Engineer: The target is a MurR/RpiR family transcriptional regulator from Bacillaceae.

Target sequence: MSKPLFNIPYNTFERLSDTERYLLTYIHDHLDEIATMSIVTLSERAAVSTATVVRLMKKIGFKGYTSFKYKLEQDKQMIDKEGSLSDIGNEIKQALQKNEEEVRRTIQLQSIGQIEDAVQKMHDAKKIYIFARGFSQMIAKEMAVKLQVLDKTCEMHDDPNIIRIKSQKMHHDTDLAIFISLNGETKELVEACQNLSIRQVTTITLTTK

Starting minibinder sequence: MDKKKKKNKNIVFSAPGDKFFGVFFVLLVDLLLSKLKDKGKKGKKKKKKKIKKMFKKFLKTLKEELIFFLNF

Here is the predicted structure of the unmutated complex.
């Protein structure tokens, strides 16, 4: 398994805040470095409080950060032993396929008109801004890479101050904003959306509610 | 009103439930970008092949990371 280090139950994942989900993603992205990071170093580099680190560790089944690091080191030894994707096993593969199929069907039930409208706006925009916080940053980074591959001019921003500044300067006739937000309640993203609405800048929002 | 020409400036896509939002966003982004690619102009054959290979690697990594967020 490429990422078998912790197996988060569905109910646990739903209870994570946006910041906690972002921190989990940060840890995944920096797995090689975690064993040498103190809780203070991790807190500083991920731009979260140490309290947030402790809350995440407890929610995913550890007594604290030290317990997590110990488990991480044990799992690395087991992963190195197994070595291939074929070792994931049929159960994980089938669960991924079932979940993927269910989500694909739901996406196909979305309004085709909305999808085509969004595509047309992405096609026509001279510059695309992607705003995301926390866990959504991973998806936003992928989207930005794909847009650049398609020869689109785009910026991805996750810093609250930059998001605010950019939302106050975008142009209604050339620019498009894409928001990726798990619950639509992140204050800086809501504020940015309001700024863009006043400026009549087109927006596309991916959210849970 | 015809939704083809004078669409509102705010388009919202909502995940259908709390449980598969990461996979939902990934697949929705893939769908949007796939249709954007089809609507776009001609691309060079070599550039498209290299780009497609890079996308496959990235998507595989992202899918494997998201498995931890889906209680299988």
């Amino acid at each position: 398994m490429s990422k078998p280090l912790f197996n988060i139950p569905y109910n646990t994942f739903e209870r994570l805040s946006d910041t906690e989900r972002y921190l989990l993603t940060y840890i995944h992205d920096h797995l090689d470095e975690i064993a040498t990071m103190s809780i203070v170093t991790l807190s500083e580099r991920a731009a979260v409080s140490t309290a947030t680190v402790v809350r995440l560790m407890k929610k995913i089944g550890f007594k604290g950060y030290t317990s997590f690091k110990y488990k991480l080191e044990q799992d690395k030894q087991m992963i190195d032993k197994e070595g291939s994707l074929s070792d994931i096993g049929n159960e994980i593969k089938q669960a991924l396929q079932k979940n993927e199929e269910e989500v694909r069907r739901t996406i196909q039930l979305q309004s085709i008109g909305q999808i085509e409208d969004a595509v047309q706006k992405m096609h026509d925009a001279k510059k695309i801004y992607i705003f995301a916080r926390g866990f959504s940053q991973m998806i936003a980074k992928e989207m930005a890479v794909k847009l650049q591959v398609l020869d689109k001019t785009c910026e991805m921003h996750d810093d609250p101050n930059i998001i605010r500044i950019k939302s106050q300067k975008m142009h209604h006739d050339t620019d498009l904003a894409i928001f990726i937000s798990l619950n639509g309640e992140t204050k800086e993203l809501v504020e940015a959306c309001q700024n863009l609405s006043i400026r009549q800048v087109t927006t596309i929002t991916l959210t849970t509610k | 009103m015809d939704k083809k020409k004078k669409k509102n400036k705010n388009i919202v896509f909502s995940a259908p439930g709390d449980k598969f939002f990461g996979v939902f966003f990934v697949l929705l982004v893939d769908l949007l970008l796939s249709k954007l690619k089809d609507k776009g102009k001609k691309g060079k054959k070599k550039k498209k092949k290299k780009i497609k290979k890079m996308f496959k690697k990235f998507l595989k990594t992202l899918k494997e990371e998201l498995i931890f967020f889906l209680n299988f």

Analyst: All structures and binding outcomes here are computed predictions, and none comes from an assay.

Engineer: What do V23I in the binder's second helix and F69S in its third do?

Analyst: The modelled interface stays about the same. Neither the start nor the mutant has a reliable placement on the target, so there are no contacts to compare. The starting design remains the template.

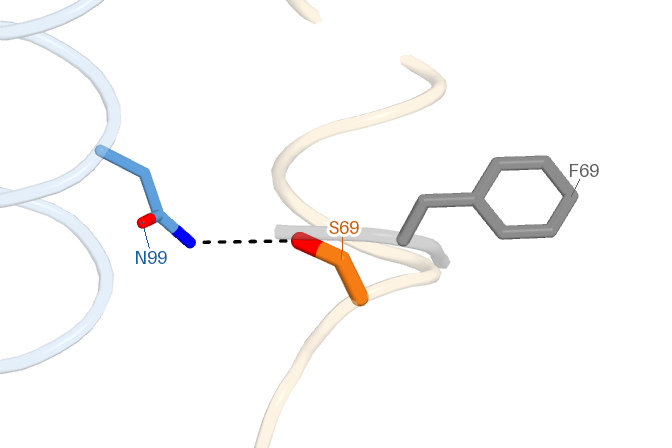
Binder replacement F69S near target N99, with the old binder laid onto the new pose, the old side chain gray, the new one orange and target residues blue. Here and below, any dashes link polar atoms that lie close in one sampled model; some don't hold up in repeat predictions, and the text doesn't count them.

Engineer: What about K35E, in the second helix?

Analyst: It leaves the modelled interface essentially unchanged. The charge goes from positive to negative, but the binder still finds no definite position, and the replacement is dropped.

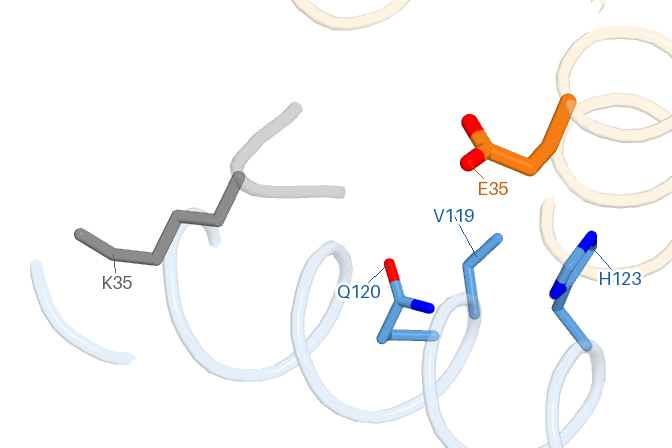
K35E near target V119, Q120 and H123, with the old binder laid onto the new pose.

Engineer: And G17S, in the loop before that helix?

Analyst: The modelled interface improves. The binder now has a credible pose, in which S17 hydrogen-bonds to target E102. Serine offers the carboxylate a hydroxyl and is less flexible than glycine, and either property could help settle the loop. This mutant becomes the template.

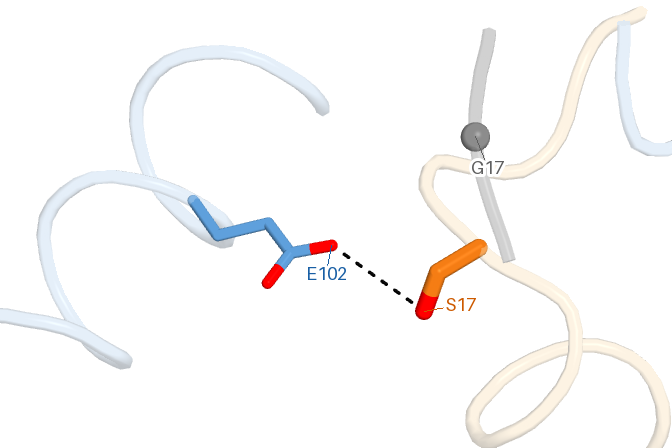
G17S beside target E102, with the old binder laid onto the new pose.

Engineer: How does A15Q in the binder's strand fare, together with L59W in the third helix?

Analyst: The modelled interface deteriorates, so neither is kept. In the template, binder A15 pairs its backbone with target T207, and binder L59 rests against target I107 and Q110. The mutant has no dependable pose. Both larger side chains could crowd their sites, but their effects cannot be separated.

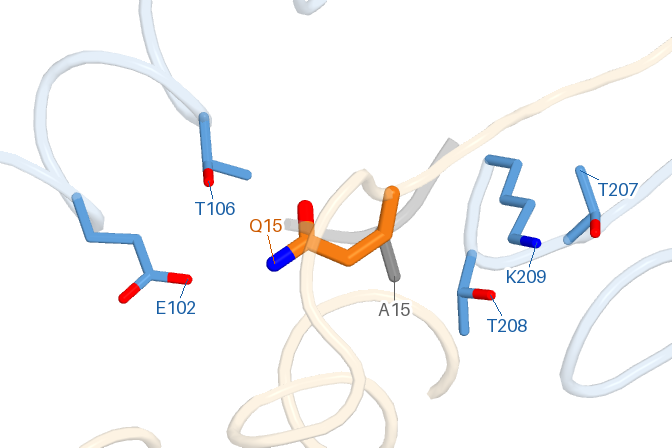
A15Q laid onto the template's pose, near target E102, T106, T207, T208 and K209.

Engineer: Suppose N10H in the strand comes with G22F and L32F in the second helix.

Analyst: Then the modelled interface deteriorates sharply. Binder N10 normally hydrogen-bonds to target T203, G22 grazes target F135 and I139, and L32 lies against target I115. The mutant can no longer be placed with confidence. The new rings may lack room, or histidine may spoil the hydrogen bond. The template stands.

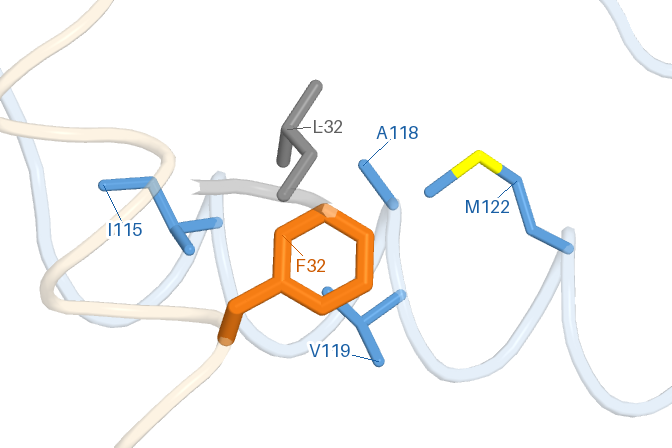
L32F laid onto the template's pose, near target I115, A118, V119 and M122.

Engineer: What does F13I, in the strand, do alone?

Analyst: It makes the modelled interface deteriorate. Binder F13 nestles among target Q114, I115, A118, I204 and L206, while its backbone pairs with target T205 and T207. With isoleucine, the pose becomes uncertain. Isoleucine is hydrophobic and suits strands, so this site between a target helix and strand probably needs the ring's reach and shape. F13 stays.

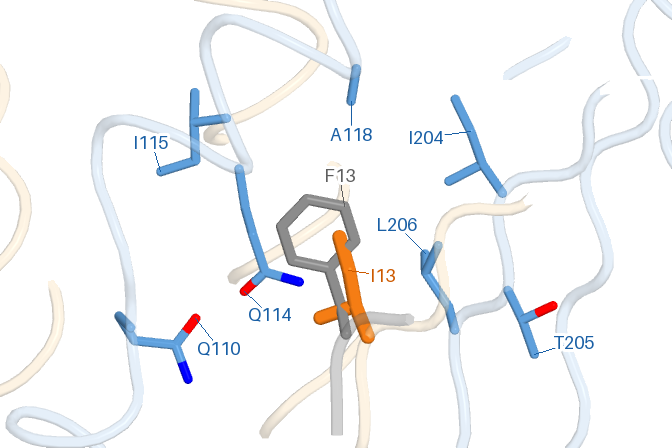
F13I laid onto the template's pose, among target Q114, I115, A118, I204 and L206.

Engineer: And F13I combined with F24M, in the second helix?

Analyst: The deterioration of the modelled interface is large, and both are discarded. Besides altering the strand, this removes the binder ring that lies on target T106 and Q110, and no reliable pose remains. Since F13I alone costs less, the flexible methionine appears to add damage, at least in this pairing.

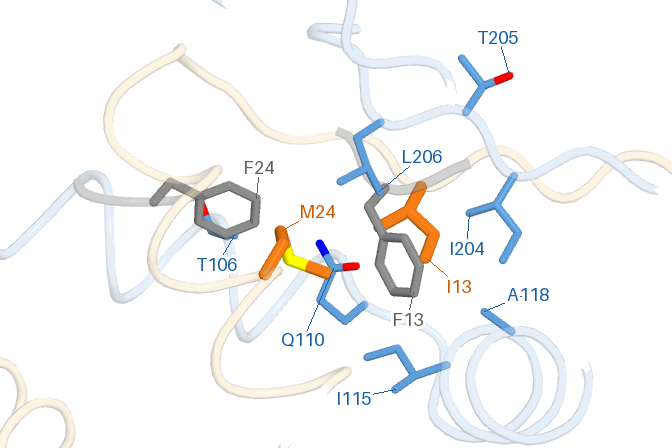
F13I and F24M with target T106, Q110, I115, A118, I204 and L206.

Engineer: What follows from L70Q, in the third helix?

Analyst: The modelled interface is neither better nor worse. Binder L70 touches target N99, whereas glutamine finds no consistent partner. The pose shifts: binder V23, F24 and F25 gain contact with target V103, I107 and I139, while binder F13, D18 and F21 lose target L206, L182 and S136. These changes may cancel out. The template keeps L70.

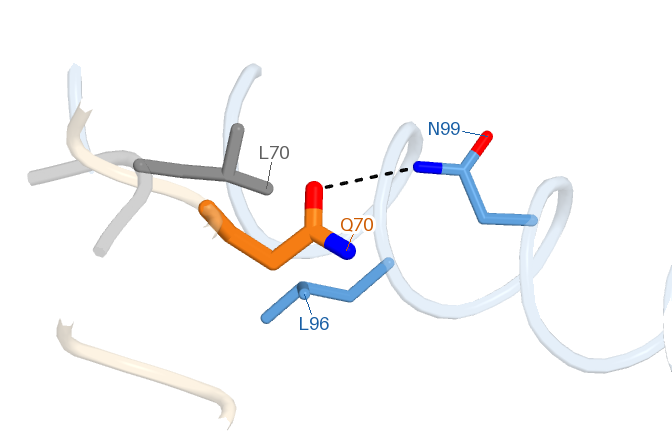
L70Q near target L96 and N99, with the old binder laid onto the new pose.

Engineer: How about I11Y, in the strand?

Analyst: With that, the modelled interface deteriorates. Binder I11 fits against target D117, A118, K121 and I204, and its backbone pairs with target T203 and T205. Tyrosine leaves the pose unresolved, perhaps because its long ring fits poorly where a compact, branched side chain sits. I11 is retained.

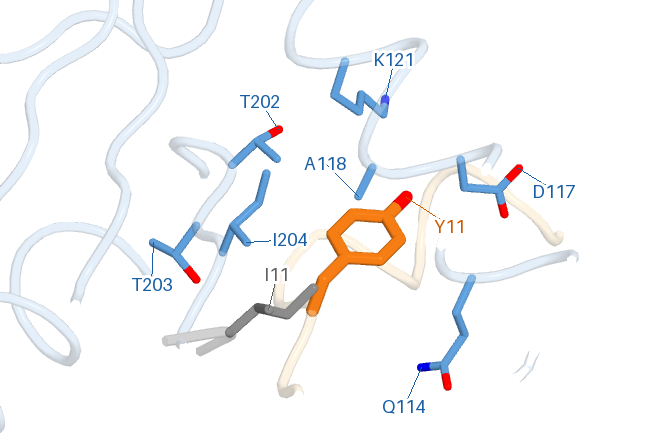
I11Y among target Q114, D117, A118, K121 and I204.

Engineer: What happens with F20I, L31R and L33F, all in the second helix?

Analyst: The modelled interface deteriorates severely. In the template, binder F20 meets target E102, L31 meets target I115, and L33 meets target M143, K146 and L147. The mutant has no trustworthy placement. A charge beside nonpolar I115 is a plausible cause, but so is either change of shape. None is carried forward.

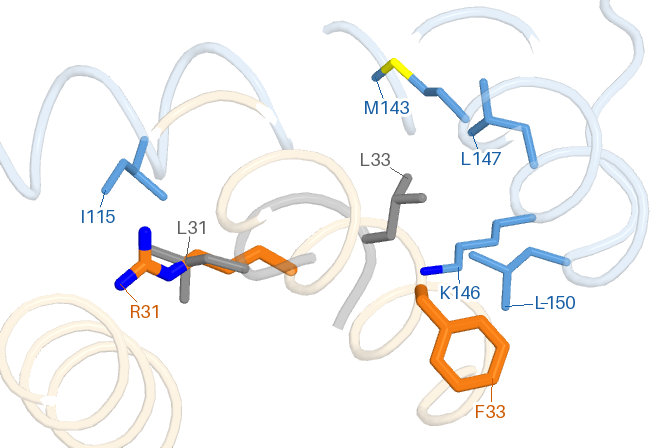
L33F and L31R laid onto the template's pose, near target I115, M143, K146, L147 and L150.

Engineer: And K37Y, further along that helix?

Analyst: The modelled interface holds about level. Tyrosine leans on target L150, just as lysine does. The pose shifts, gaining contacts such as binder L33 with target L150 and losing others such as binder I51 with target I112. The ring seems to offer no net advantage over lysine's hydrocarbon stem, and K37 stays.

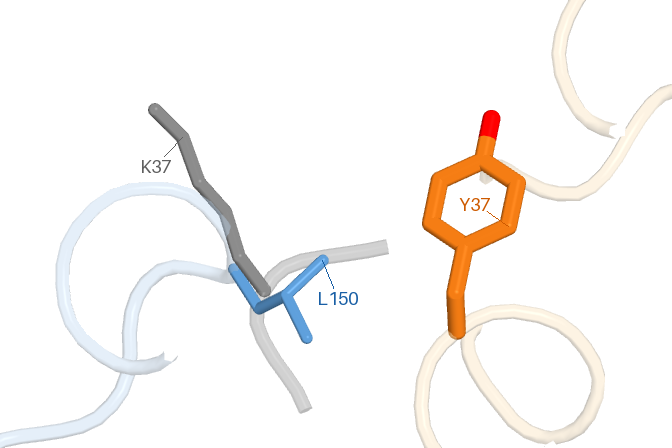
K37Y beside target L150, with the old binder laid onto the new pose.

Engineer: What of P16D in the loop, with L59A in the third helix?

Analyst: That pair makes the modelled interface deteriorate. Binder P16 sits on target T106 and binder L59 on target I107 and Q110, but the mutant's position is uncertain. Aspartate might be repelled by nearby target E102, and alanine might leave a gap. Either could be responsible, and the template is unchanged.

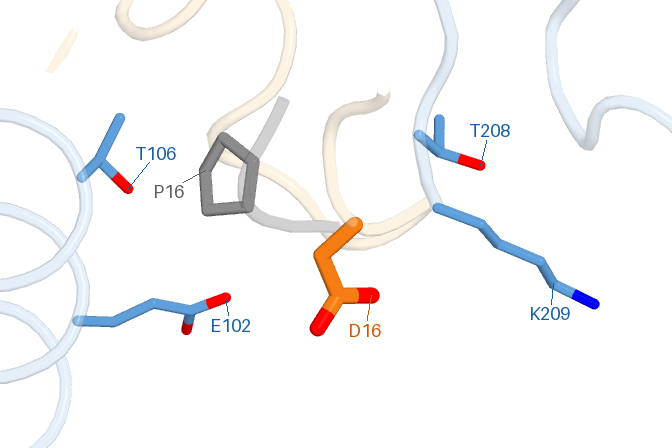
P16D laid onto the template's pose, near target E102, T106, T208 and K209.

Engineer: How do F13Y and S14N in the strand fare with L62K in the third helix?

Analyst: The modelled interface deteriorates, and all are left out. Binder S14 only brushes target Q110 and T207, as binder L62 does target T106, whereas F13 is well enclosed. No convincing pose survives. Tyrosine's hydroxyl may be unwelcome near target I115, A118 and I204, though this mutant does not isolate it.

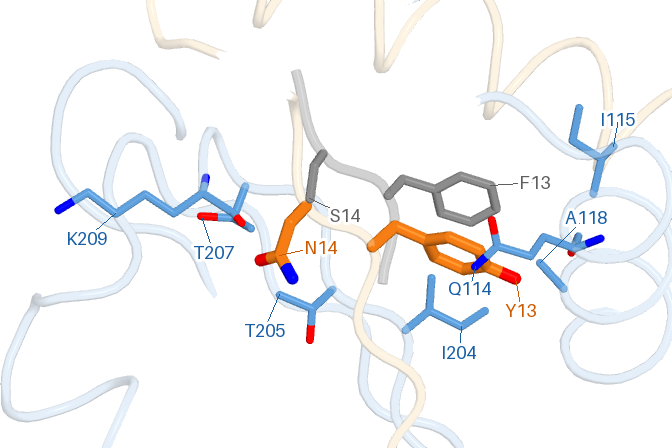
F13Y and S14N laid onto the template's pose, near target Q114, I115, A118, I204 and T207.

Engineer: What about K19R in the second helix, I51L in the third and F72Q at the C-terminus?

Analyst: The modelled interface improves, giving a new template. Binder L51 keeps isoleucine's contacts with target I112 and E116. R19 loses lysine's faint contact with target N99, and binder position 72 has no lasting partner either way. Elsewhere, binder L32 gains target V119, while binder F20 and F24 lose target E102 and T106. These contacts do not clearly explain the gain.

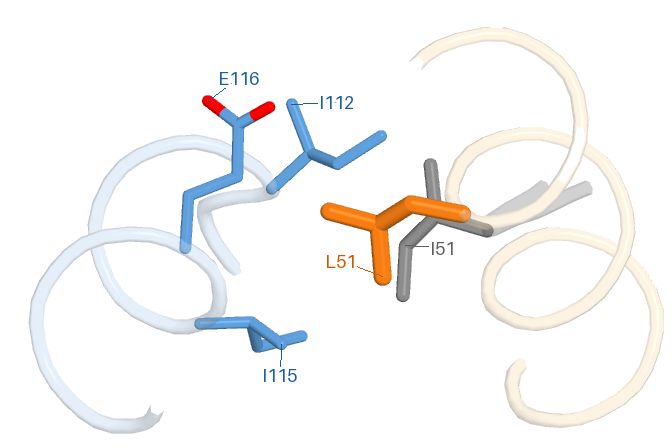
I51L beside target I112, I115 and E116.

Engineer: And K3R in the first helix, with L33I and G40M in the second?

Analyst: Together they improve the modelled interface, and all join the template. Binder M40 reaches target L150 and K152, where glycine has no stable contact. I33 preserves packing against target K146 and L147, and binder position 3 stays unengaged. Binder A15 gains backbone pairing with target K209, and S14 gains a backbone hydrogen bond to target Q110 and contact with target T207, though binder I11, F13 and F21 lose some packing. Methionine's nonpolar reach and the longer pairing may both help, but no replacement can be credited alone.

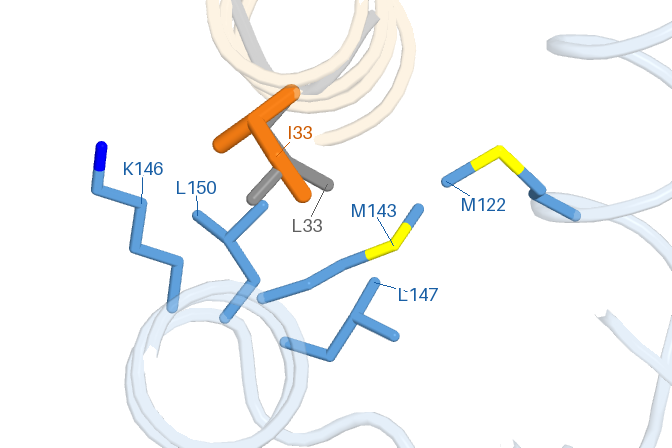
L33I among target M122, M143, K146, L147 and L150.

Engineer: What comes of P16A in the loop and N71A in the third helix?

Analyst: The modelled interface improves, and this becomes the template. Binder A16 keeps proline's contacts with target R105 and T106, adds target E102, and makes a backbone hydrogen bond to T106. Binder S17 recovers its hydrogen bond to E102, while S14 loses its packing against target T207. A71 gives up a glancing contact with target R15. Alanine has the backbone NH that proline lacks, without the charge of the earlier aspartate, which may suit this loop. Neither loop replacement appears alone, however.

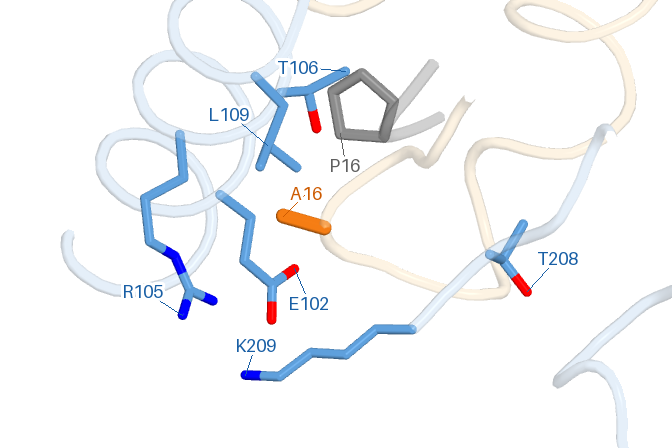
P16A near target E102, R105, T106 and L109.

Engineer: How about V12K in the strand, with E65D and L70F in the third helix?

Analyst: The modelled interface deteriorates, so the template stays. Binder K12 keeps the backbone hydrogen bond to target Q114 and adds contact with target T207. F70 keeps target N99 and adds V103, and binder position 65 remains without a steady partner. The added contacts do not account for the decline. One possibility is that lysine favors strands less than valine does, and aspartate favors helices less than glutamate.

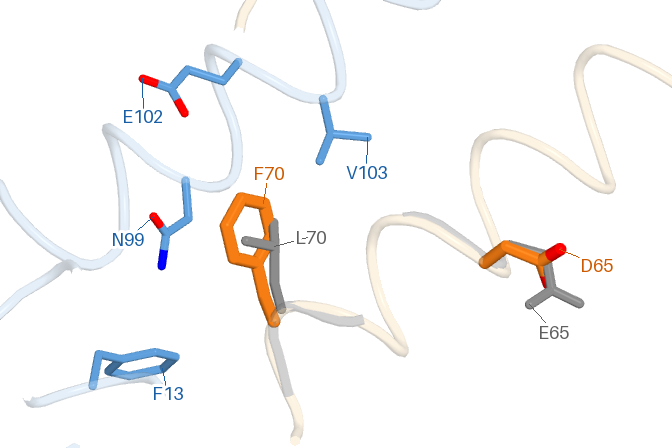
L70F and E65D with target F13, N99, E102 and V103, the old binder laid onto the new pose.

Engineer: Which design is best overall?

Analyst: The one carrying K3R, P16A, G17S, K19R, L33I, G40M, I51L, N71A and F72Q. Its modelled interface is greatly improved over the start, and its pose is predicted with confidence.

Final sequence: MDRKKKKNKNIVFSAASDRFFGVFFVLLVDLLISKLKDKMKKGKKKKKKKLKKMFKKFLKTLKEELIFFLAQ

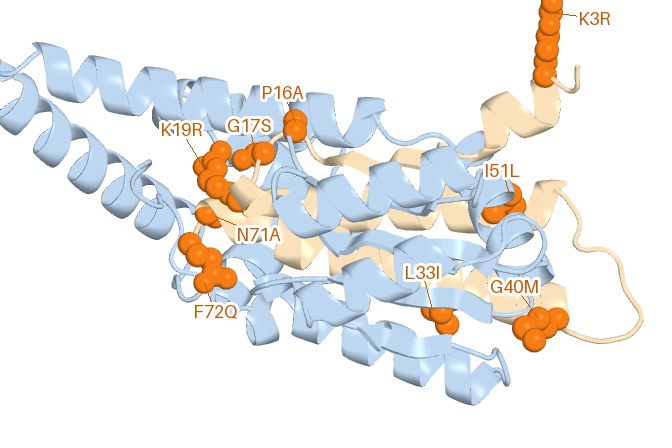
The whole final complex, with the target pale blue, the binder pale orange and side chains that differ from the start as orange spheres.

Engineer: So what does this target want from a binder?

Analyst: The predictions favor a binder strand whose backbone pairs along target T203 to K209, with a branched isoleucine at binder position 11 and phenylalanine at 13 against target A118 and I204. In the following loop they favor small residues that hydrogen-bond: A16 through its backbone to target T106, and S17 to target E102.

The favored second helix presents a broad nonpolar face, with F25 on target I139 and L206, L32 on target I115 and M122, I33 on target L147, and L36 and M40 on target L150. In the final model, binder R19 and D30 add salt bridges to target E102 and K146. From the third helix, L51, F55, L59 and L62 cover the target between I107 and E116.

The predictions disfavor tyrosine at binder position 11 and isoleucine at 13. Less certainly, since the evidence comes from combined replacements, they argue against extra bulk at 15, 22 and 32, charge at 16, 31 and 62, and loss of the ring at 24.